Researcher: The surface this minibinder covers is a patch of strand, with neighbouring helix and loop residues, on 8-oxo-dGTP diphosphatase from Gammaproteobacteria.

The target sequence is: MDLIRSVAWLHVENNKILCVRTKGKDKFYIPGGKIDQGENSTAALLREINEELGVTLDENSILPATTITAIAHDDSAGRDVEMQCFFAQYSGSISENSEIEEIKWVGSEFQEICAPAAQLAIEFLAQHHKIRI

The starting binder is: SSEERELMERLRESGTHQREGFEEVMAELEELIRRARESGDDEEEVEELERLLEFLRSVYNIYFGN

Modelled complex:
Amino acid sequence: MDLIRSVAWLHVENNKILCVRTKGKDKFYIPGGKIDQGENSTAALLREINEELGVTLDENSILPATTITAIAHDDSAGRDVEMQCFFAQYSGSISENSEIEEIKWVGSEFQEICAPAAQLAIEFLAQHHKIRI
Amino acid sequence: SSEERELMERLRESGTHQREGFEEVMAELEELIRRARESGDDEEEVEELERLLEFLRSVYNIYFGN
């Protein structure tokens, strides 16, 4: 089966993780998006985060965190998403850009408000005692 | 700087799950900062190295926190 290959930025402040919700959607997810044809994961991450949040990730600081496989939210074909998650420094001010309607620092409520891939990513952080849930 | 890039490459290669390797990279970065301060050169570069160290400490705590 085909996978949707994507990247995401795991950004934690004050024991909460940065999440976003797209206009017209009901769930929050980890900031990021699909890797374009001919694009490597680092380039995709920088592009998506700049588009969604208006910030510039520092490429030299990018570190792999985990890779998550989950059912793609709203995919009629029922495809899985492979989401490569990264830690990174940034510059600029985080703001809702492009298709993003709401930014939220998510903690214990994640099971109620986050999409499946985001839930798994937050569970990864909680298993390593990084977010108080 | 090239030293900074080499440290980050080592961390990526060893994986962020290797406590000893992560600690070695942080210790070497601390040493780079110490040498830069003792030289009295390039305050902006020292500040950049300090920000990177803070970032690595935060990631370290995500993986290994106490």

Modeller: The binder's first helix and the loop after it lie against target residues Asn60 to Pro64, while its third helix covers the target's Phe87 to Gln89 and reaches Lys130. Every structure here, and every gain, loss or tie, is computed rather than measured.

Researcher: Each mutant puts substitutions into the incumbent, the best binder so far. Binder Arg51 makes a backbone hydrogen bond to target Gln89, while Leu56 and Phe64 graze target Leu63 and Lys130, respectively. Tell me whether R51Y, L56I and F64M affect binding.

Modeller: They seem to: predicted binding weakens. The tyrosine keeps the bond and rests against target Gln89, the isoleucine remains peripheral, and the methionine has no lasting contact. These small changes don't explain the loss.

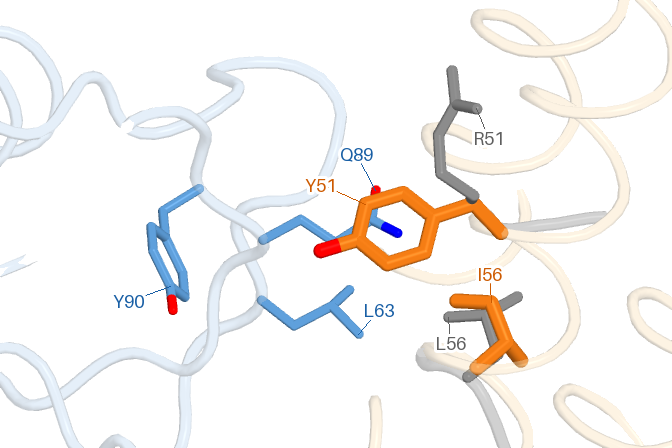
R51Y and L56I near target Leu63, Gln89 and Tyr90, with old side chains gray, new ones orange and target residues blue. In every panel, a dashed line is a polar contact in that particular model; a bond that most other predictions lack is treated as absent in the text.

Researcher: Binder Glu4 brushes target Asn60, and Met8 lies against target Ser61 and Leu63. Would swapping the incumbent for the E4H, M8Q mutant improve our hit?

Modeller: No, a predicted setback. The histidine makes no stable contact and the glutamine sits against target Asn60. Binder Arg12 loses its bond to target Ile62, and binder Thr16 lets go of target Leu63 and Pro64. Methionine's nonpolar packing may steady this whole region.

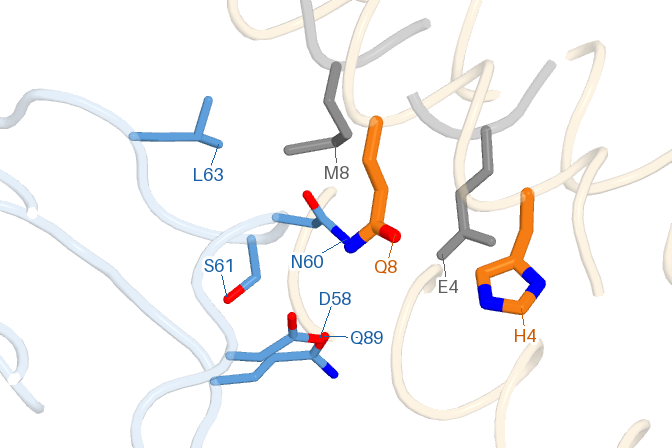
M8Q and E4H beside target Asn60, Ser61 and Leu63.

Researcher: Binder Arg5 skims target Asn60, Arg51 bonds to target Gln89, and Phe64 grazes target Lys130. Is the R5E, R51H, F64I mutant predicted to bind more strongly?

Modeller: No, it appears comparable in the model, so the incumbent stays. The glutamate still skims, the histidine keeps the backbone bond, and the isoleucine loses touch, while binder Tyr63 gains packing on target Ala65. The replaced side chains probably contribute little.

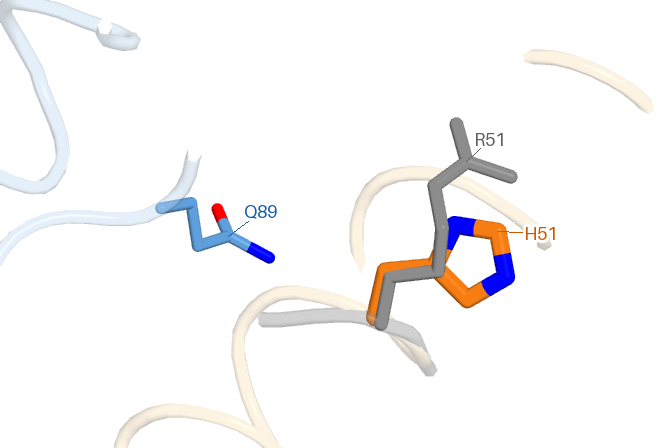
R51H beside target Gln89.

Researcher: Binder Asn61 and Tyr63 both make backbone hydrogen bonds to target Lys130. The tyrosine also meets target Phe87 and bonds to the backbone of target Pro64 and Ala65. Tell me whether N61D with Y63F affects binding.

Modeller: It seems to: predicted binding improves, and this becomes the incumbent. Those bonds disappear, the aspartate brushes target His129, and the phenylalanine nestles among target Ala65, Phe87 and Phe124. That nonpolar spot may prefer a ring without a hydroxyl, though either substitution could be responsible.

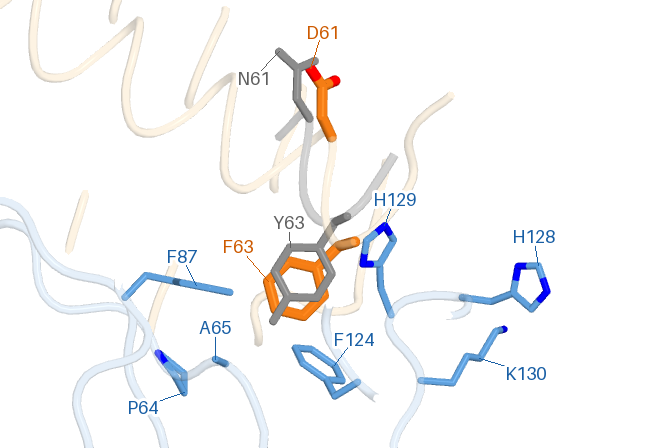
Y63F and N61D with target Ala65, Phe87, Phe124, His129 and Lys130.

Researcher: In the binder's loop, Thr16 touches target Leu63 and bonds to the backbone of target Pro64. Binder His17 and third-helix Ser58 have no stable contacts. Would the T16V, H17Q, S58Y mutant improve our hit?

Modeller: Yes, a predicted improvement, and all three carry forward. The valine trades the bond for packing across target Leu63 and Pro64. The glutamine just reaches target Ala65, and the tyrosine target Val12 and Phe87. Broader nonpolar coverage is a plausible reason.

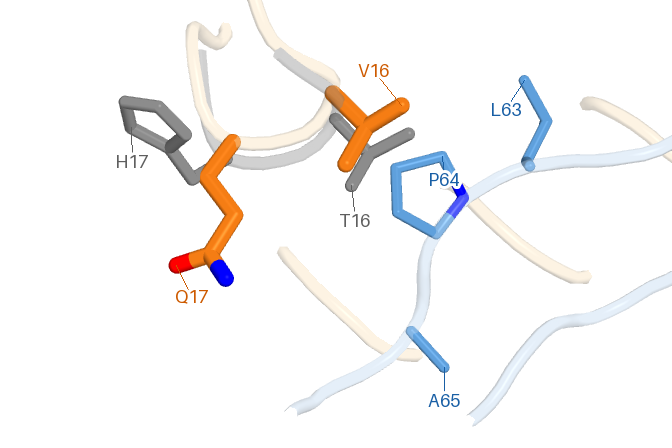
T16V and H17Q beside target Leu63, Pro64 and Ala65.

Researcher: Binder Phe55 spans target Ser61, Phe87, Ala88 and Gln89, and binder Phe63 rests on target Ala65 and Phe87. Is the F55Q, F63M mutant predicted to bind more strongly?

Modeller: No, it is predicted to bind far more weakly. The binder can't be placed reliably, so there are no new contacts to describe. Removing both rings probably strips out much of the interface's hydrophobic core.

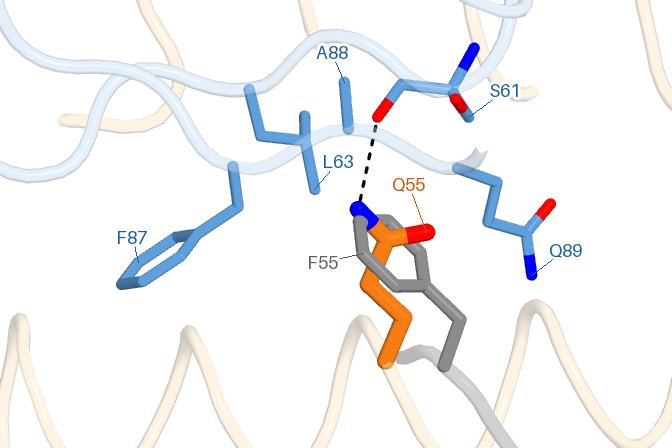
F55Q with target Ser61, Phe87, Ala88 and Gln89.

Researcher: Binder Glu4 and Gln17 lightly touch target Asn60 and Ala65, respectively, and Phe55 reaches from target Ser61 to Gln89. Tell me whether E4A, Q17D and F55I affect binding.

Modeller: They seem to: predicted binding weakens sharply, and the binder shifts. The alanine is out of contact, the aspartate bonds to target Gln127, and the isoleucine holds only target Ala88 and Gln89. Binder Val16 and Phe63 gain contacts, but Met8 loses its packing. Isoleucine may be too small to replace the ring.

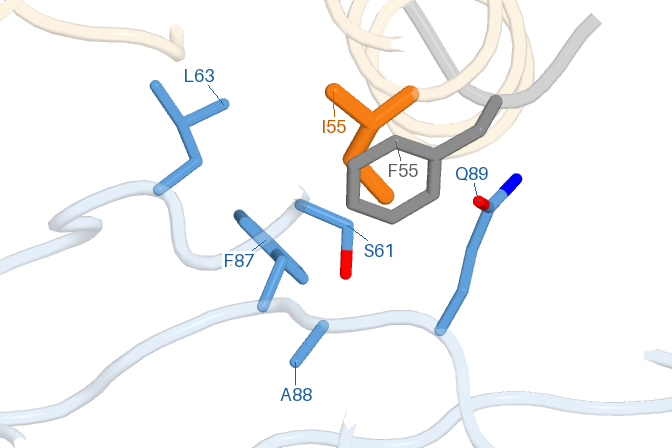
F55I with target Ser61, Phe87, Ala88 and Gln89.

Researcher: Binder Glu6 and Gln18 have no lasting contacts, and Asp61 now grazes target His128. Would swapping in the E6R, Q18N, D61N mutant improve our hit?

Modeller: No, the predicted change is lateral, and the incumbent stays. None of the new residues holds a contact, so there was probably little to lose.

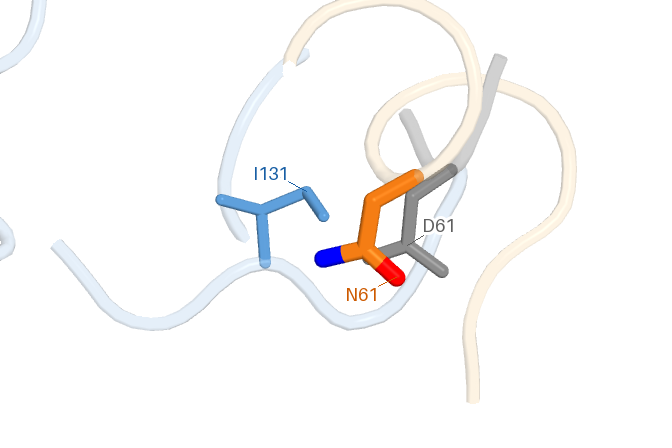
D61N near target Ile131.

Researcher: Binder Val16 covers target Leu63 and Pro64, Phe55 bridges target Ser61 and the Phe87 strand, and Tyr58 skims target Val12 and Phe87. Is the V16I, F55I, Y58F mutant predicted to bind more strongly?

Modeller: No, modelled binding is weaker. Binder Phe58 settles onto target Val12, Phe87 and Lys130, but Ile16 loses target Leu63 and Ile55 again misses target Ser61 and Phe87. Binder Met8, Leu11 and Phe63 lose contacts while Arg51 and Leu52 gain some. Both F55I mutants fare worse, which suggests the ring matters without isolating it.

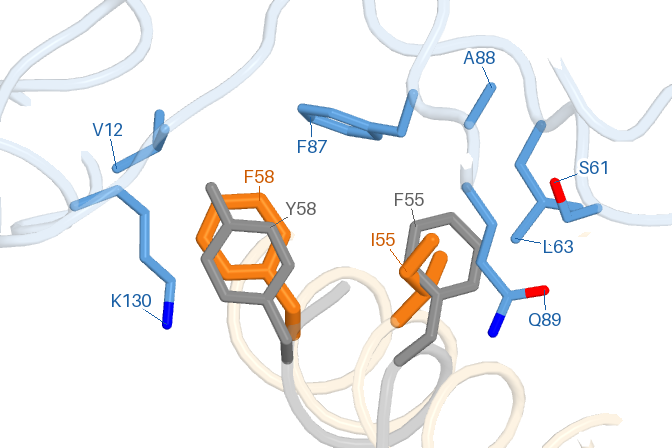
F55I and Y58F with target Val12, Ser61, Phe87, Gln89 and Lys130.

Researcher: Binder Arg12 hydrogen bonds to the backbone of target Asn60 and Ile62, and binder Leu56 grazes target Leu63. Tell me whether R12A with L56D affects binding.

Modeller: It seems to: predicted binding falls steeply. The binder moves, its Val16 leaves target Pro64, and the alanine only brushes target Leu63 and Pro64. The aspartate still grazes that leucine. Lost hydrogen bonds and a charge beside nonpolar surface could both be costly.

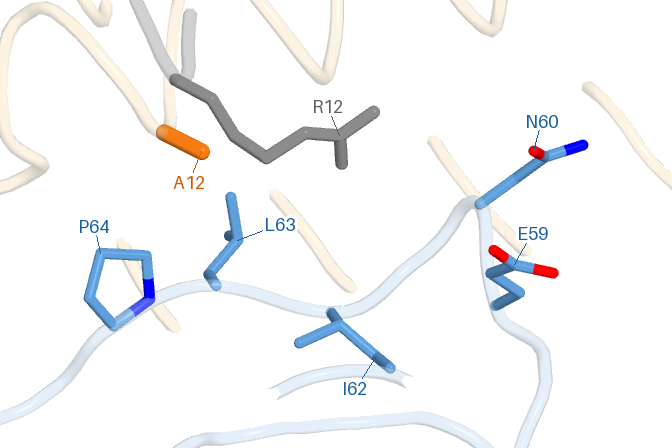
R12A beside target Asn60, Ile62, Leu63 and Pro64.

Researcher: Binder Gln17 just reaches target Ala65, and Phe63 sits against target Ala65 and Phe87. Would the Q17M, F63Y mutant improve on the incumbent?

Modeller: No, a predicted setback. The methionine finds no stable partner, and the tyrosine bonds to the backbone of target Pro64, keeping target Phe87 but losing Ala65. As before, the hydroxyl's bond seems not to repay the lost packing.

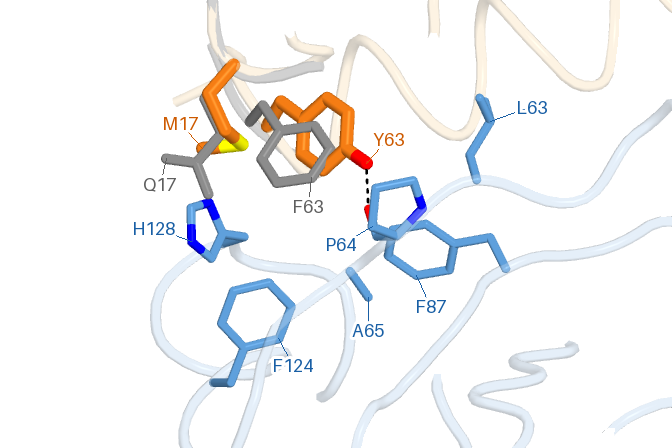
F63Y and Q17M with target Pro64, Ala65 and Phe87.

Researcher: Binder Arg5 skims target Asn60, Met8 covers target Asn60, Ser61 and Leu63, and Arg51 bonds to target Gln89. Is the R5K, M8T, R51E mutant predicted to bind more strongly?

Modeller: No, it is expected to bind more weakly. The glutamate keeps the backbone bond. The lysine and threonine both press on target Asn60, and the threonine bonds to its backbone, but target Ser61 and Leu63 lose the methionine. Threonine is probably too short and polar to stand in.

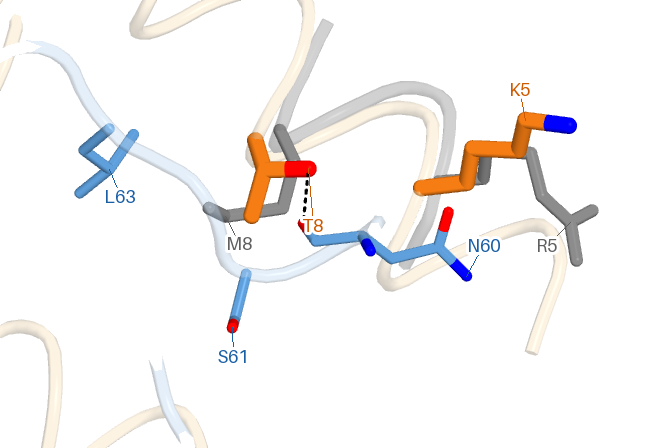
M8T and R5K beside target Asn60, Ser61 and Leu63.

Researcher: Binder Ser14 has no lasting contact, and Tyr58 only skims target Val12 and Phe87. Tell me whether S14E with Y58W affects binding.

Modeller: It seems to: predicted binding improves, giving a new incumbent. The tryptophan lies against target Val12, Phe87 and Lys130, and binder Asp61 gains packing and a salt bridge with that lysine. The glutamate has no stable contact, so the larger ring is the likelier cause, though it isn't tested alone.

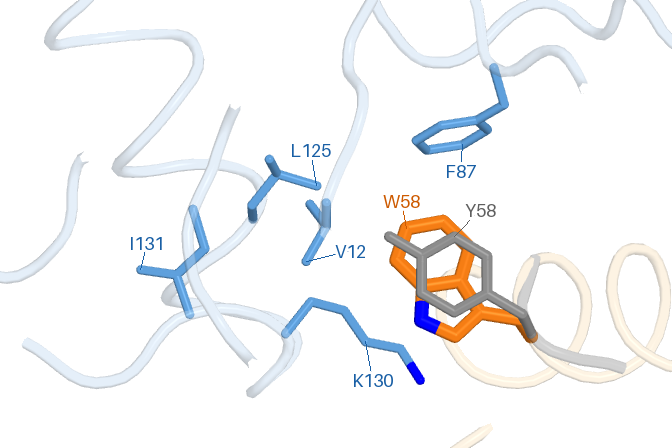
Y58W with target Val12, Phe87 and Lys130.

Researcher: Binder Leu11 rests on target Leu63. Binder Ile62 fits among target Phe87, Phe124, His128 and Lys130, with a backbone bond to that histidine. Would swapping in the L11I, I62Y mutant improve our hit?

Modeller: No, a predicted setback. Binder Ile11 keeps its contact. The tyrosine adds target Ala65 and Leu125 to its neighbours, bonding to the alanine's backbone in place of the histidine. The contacts don't readily explain the loss, although the ring may crowd the site.

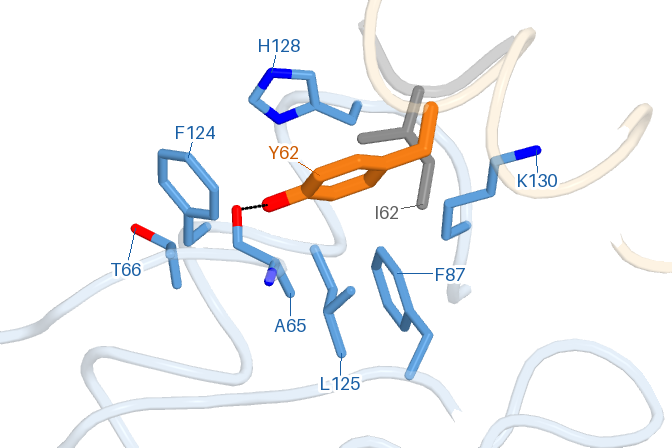
I62Y among target Ala65, Phe87, Phe124, Leu125, His128 and Lys130.

Researcher: Binder Val59 touches target Leu63 and Phe87, binder Ile62 fills that same site, and binder Phe63 meets target Ala65 and Phe87. Is the V59F, I62N, F63W mutant predicted to bind more strongly?

Modeller: No, computed binding is much weaker. The phenylalanine keeps valine's partners, the asparagine retains only target Lys130, and the tryptophan exchanges target Phe87 for Phe124. Binder Met8 and Val16 both lose target Leu63. A polar residue in a nonpolar site, with extra bulk on either side, probably spoils the fit.

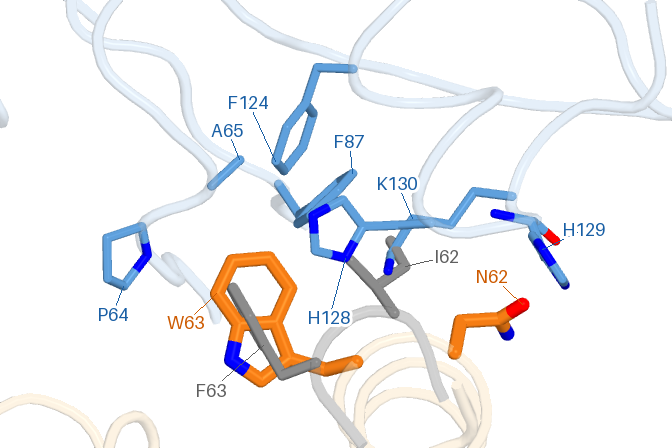
I62N and F63W with target Ala65, Phe87, Phe124 and Lys130.

Researcher: Binder Val59 sits on target Leu63 and Phe87, and Asp61 pairs with target Lys130. Tell me whether V59P with D61N affects binding.

Modeller: It seems to: predicted binding weakens greatly. The proline keeps both contacts, but the asparagine loses the salt bridge and merely brushes the lysine. Proline probably distorts the helix. D61N appeared in a neutral mutant, but before the bridge existed, so it may contribute here.

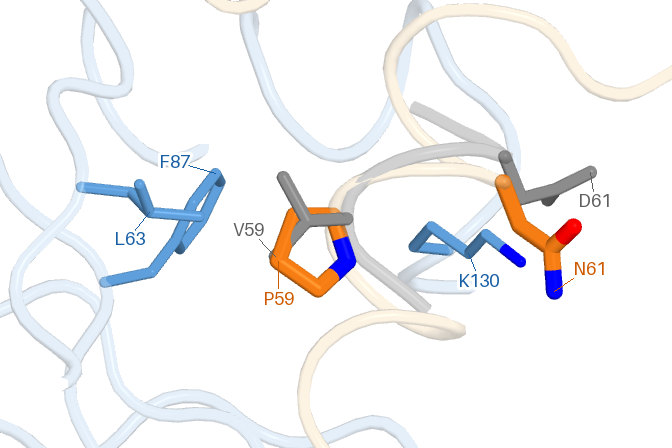
V59P and D61N with target Leu63, Phe87 and Lys130.

Researcher: Binder Arg51 bonds to target Gln89, Phe55 spans target Ser61 and the Phe87 strand, and binder Ile62 sits by target Phe124 and His128. Would the R51V, F55W, I62L mutant improve on the incumbent?

Modeller: No, a predicted setback. The leucine preserves isoleucine's contacts, but the valine drops the bond, the tryptophan misses target Ser61, and binder Asp61 loses packing on target Lys130. Shape may matter as much as hydrophobicity, though the blame can't be divided.

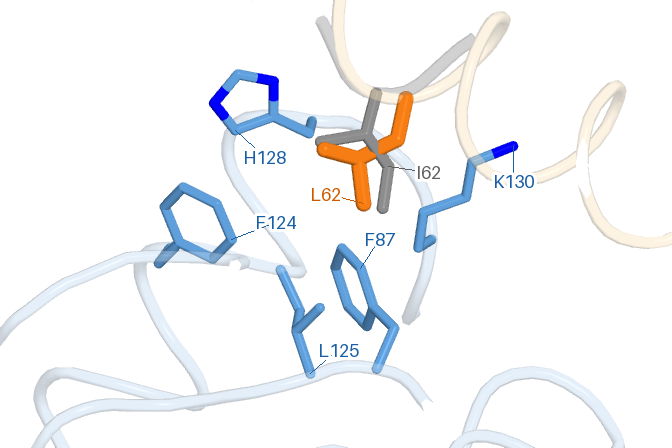
I62L among target Phe87, Phe124, His128 and Lys130.

Researcher: Binder Met8 covers target Asn60, Ser61 and Leu63, and Arg51 has its backbone bond to target Gln89. Is the M8P, R51G mutant predicted to bind more strongly?

Modeller: No, it is predicted to bind far more weakly. The glycine keeps the bond, and the proline loses only target Leu63. Both residues tend to destabilize helices, which may explain the size of the drop.

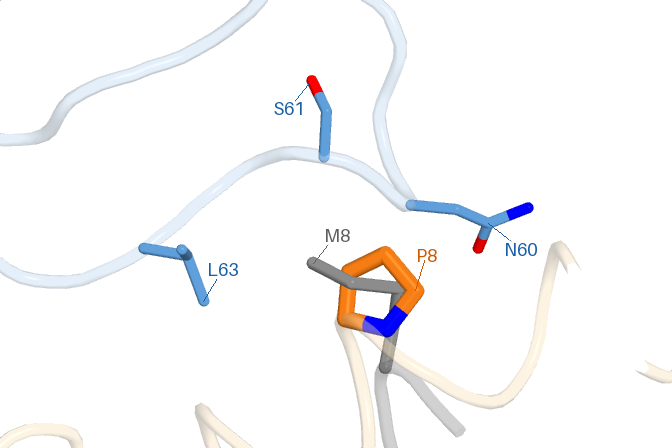
M8P beside target Asn60, Ser61 and Leu63.

Researcher: Which design comes out best overall?

Modeller: The incumbent carrying S14E, T16V, H17Q, S58W, N61D and Y63F relative to the start. It is predicted to be far better than the starting binder, with a confidently modelled interface.

Its sequence is: SSEERELMERLREEGVQQREGFEEVMAELEELIRRARESGDDEEEVEELERLLEFLRWVYDIFFGN

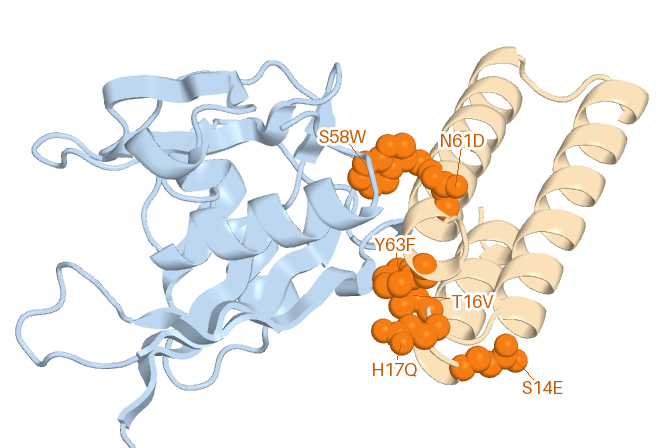
The final complex, with the target pale blue, the binder pale orange and side chains that differ from the start as orange spheres.

Researcher: What does this target want from a binder?

Modeller: The predictions favor close nonpolar coverage of target Leu63 and Phe87. On the binder's first helix and loop, that means a long Met8, with Leu11 and Val16 alongside and Arg12 bonding to the target's backbone. On its third helix, it means phenylalanines at 55 and 63, a broad Trp58, and compact Val59 and Ile62. At the edges, binder Asp61 pairs with target Lys130, and the backbone at binder position 51 bonds to target Gln89.

Judging from combined substitutions, the predictions disfavor polar replacements at binder positions 8, 55 and 62, a hydroxyl at 63, larger rings at 55 or 63, a ring at 62, losing Arg12 while charging position 56, and proline in either contacting helix.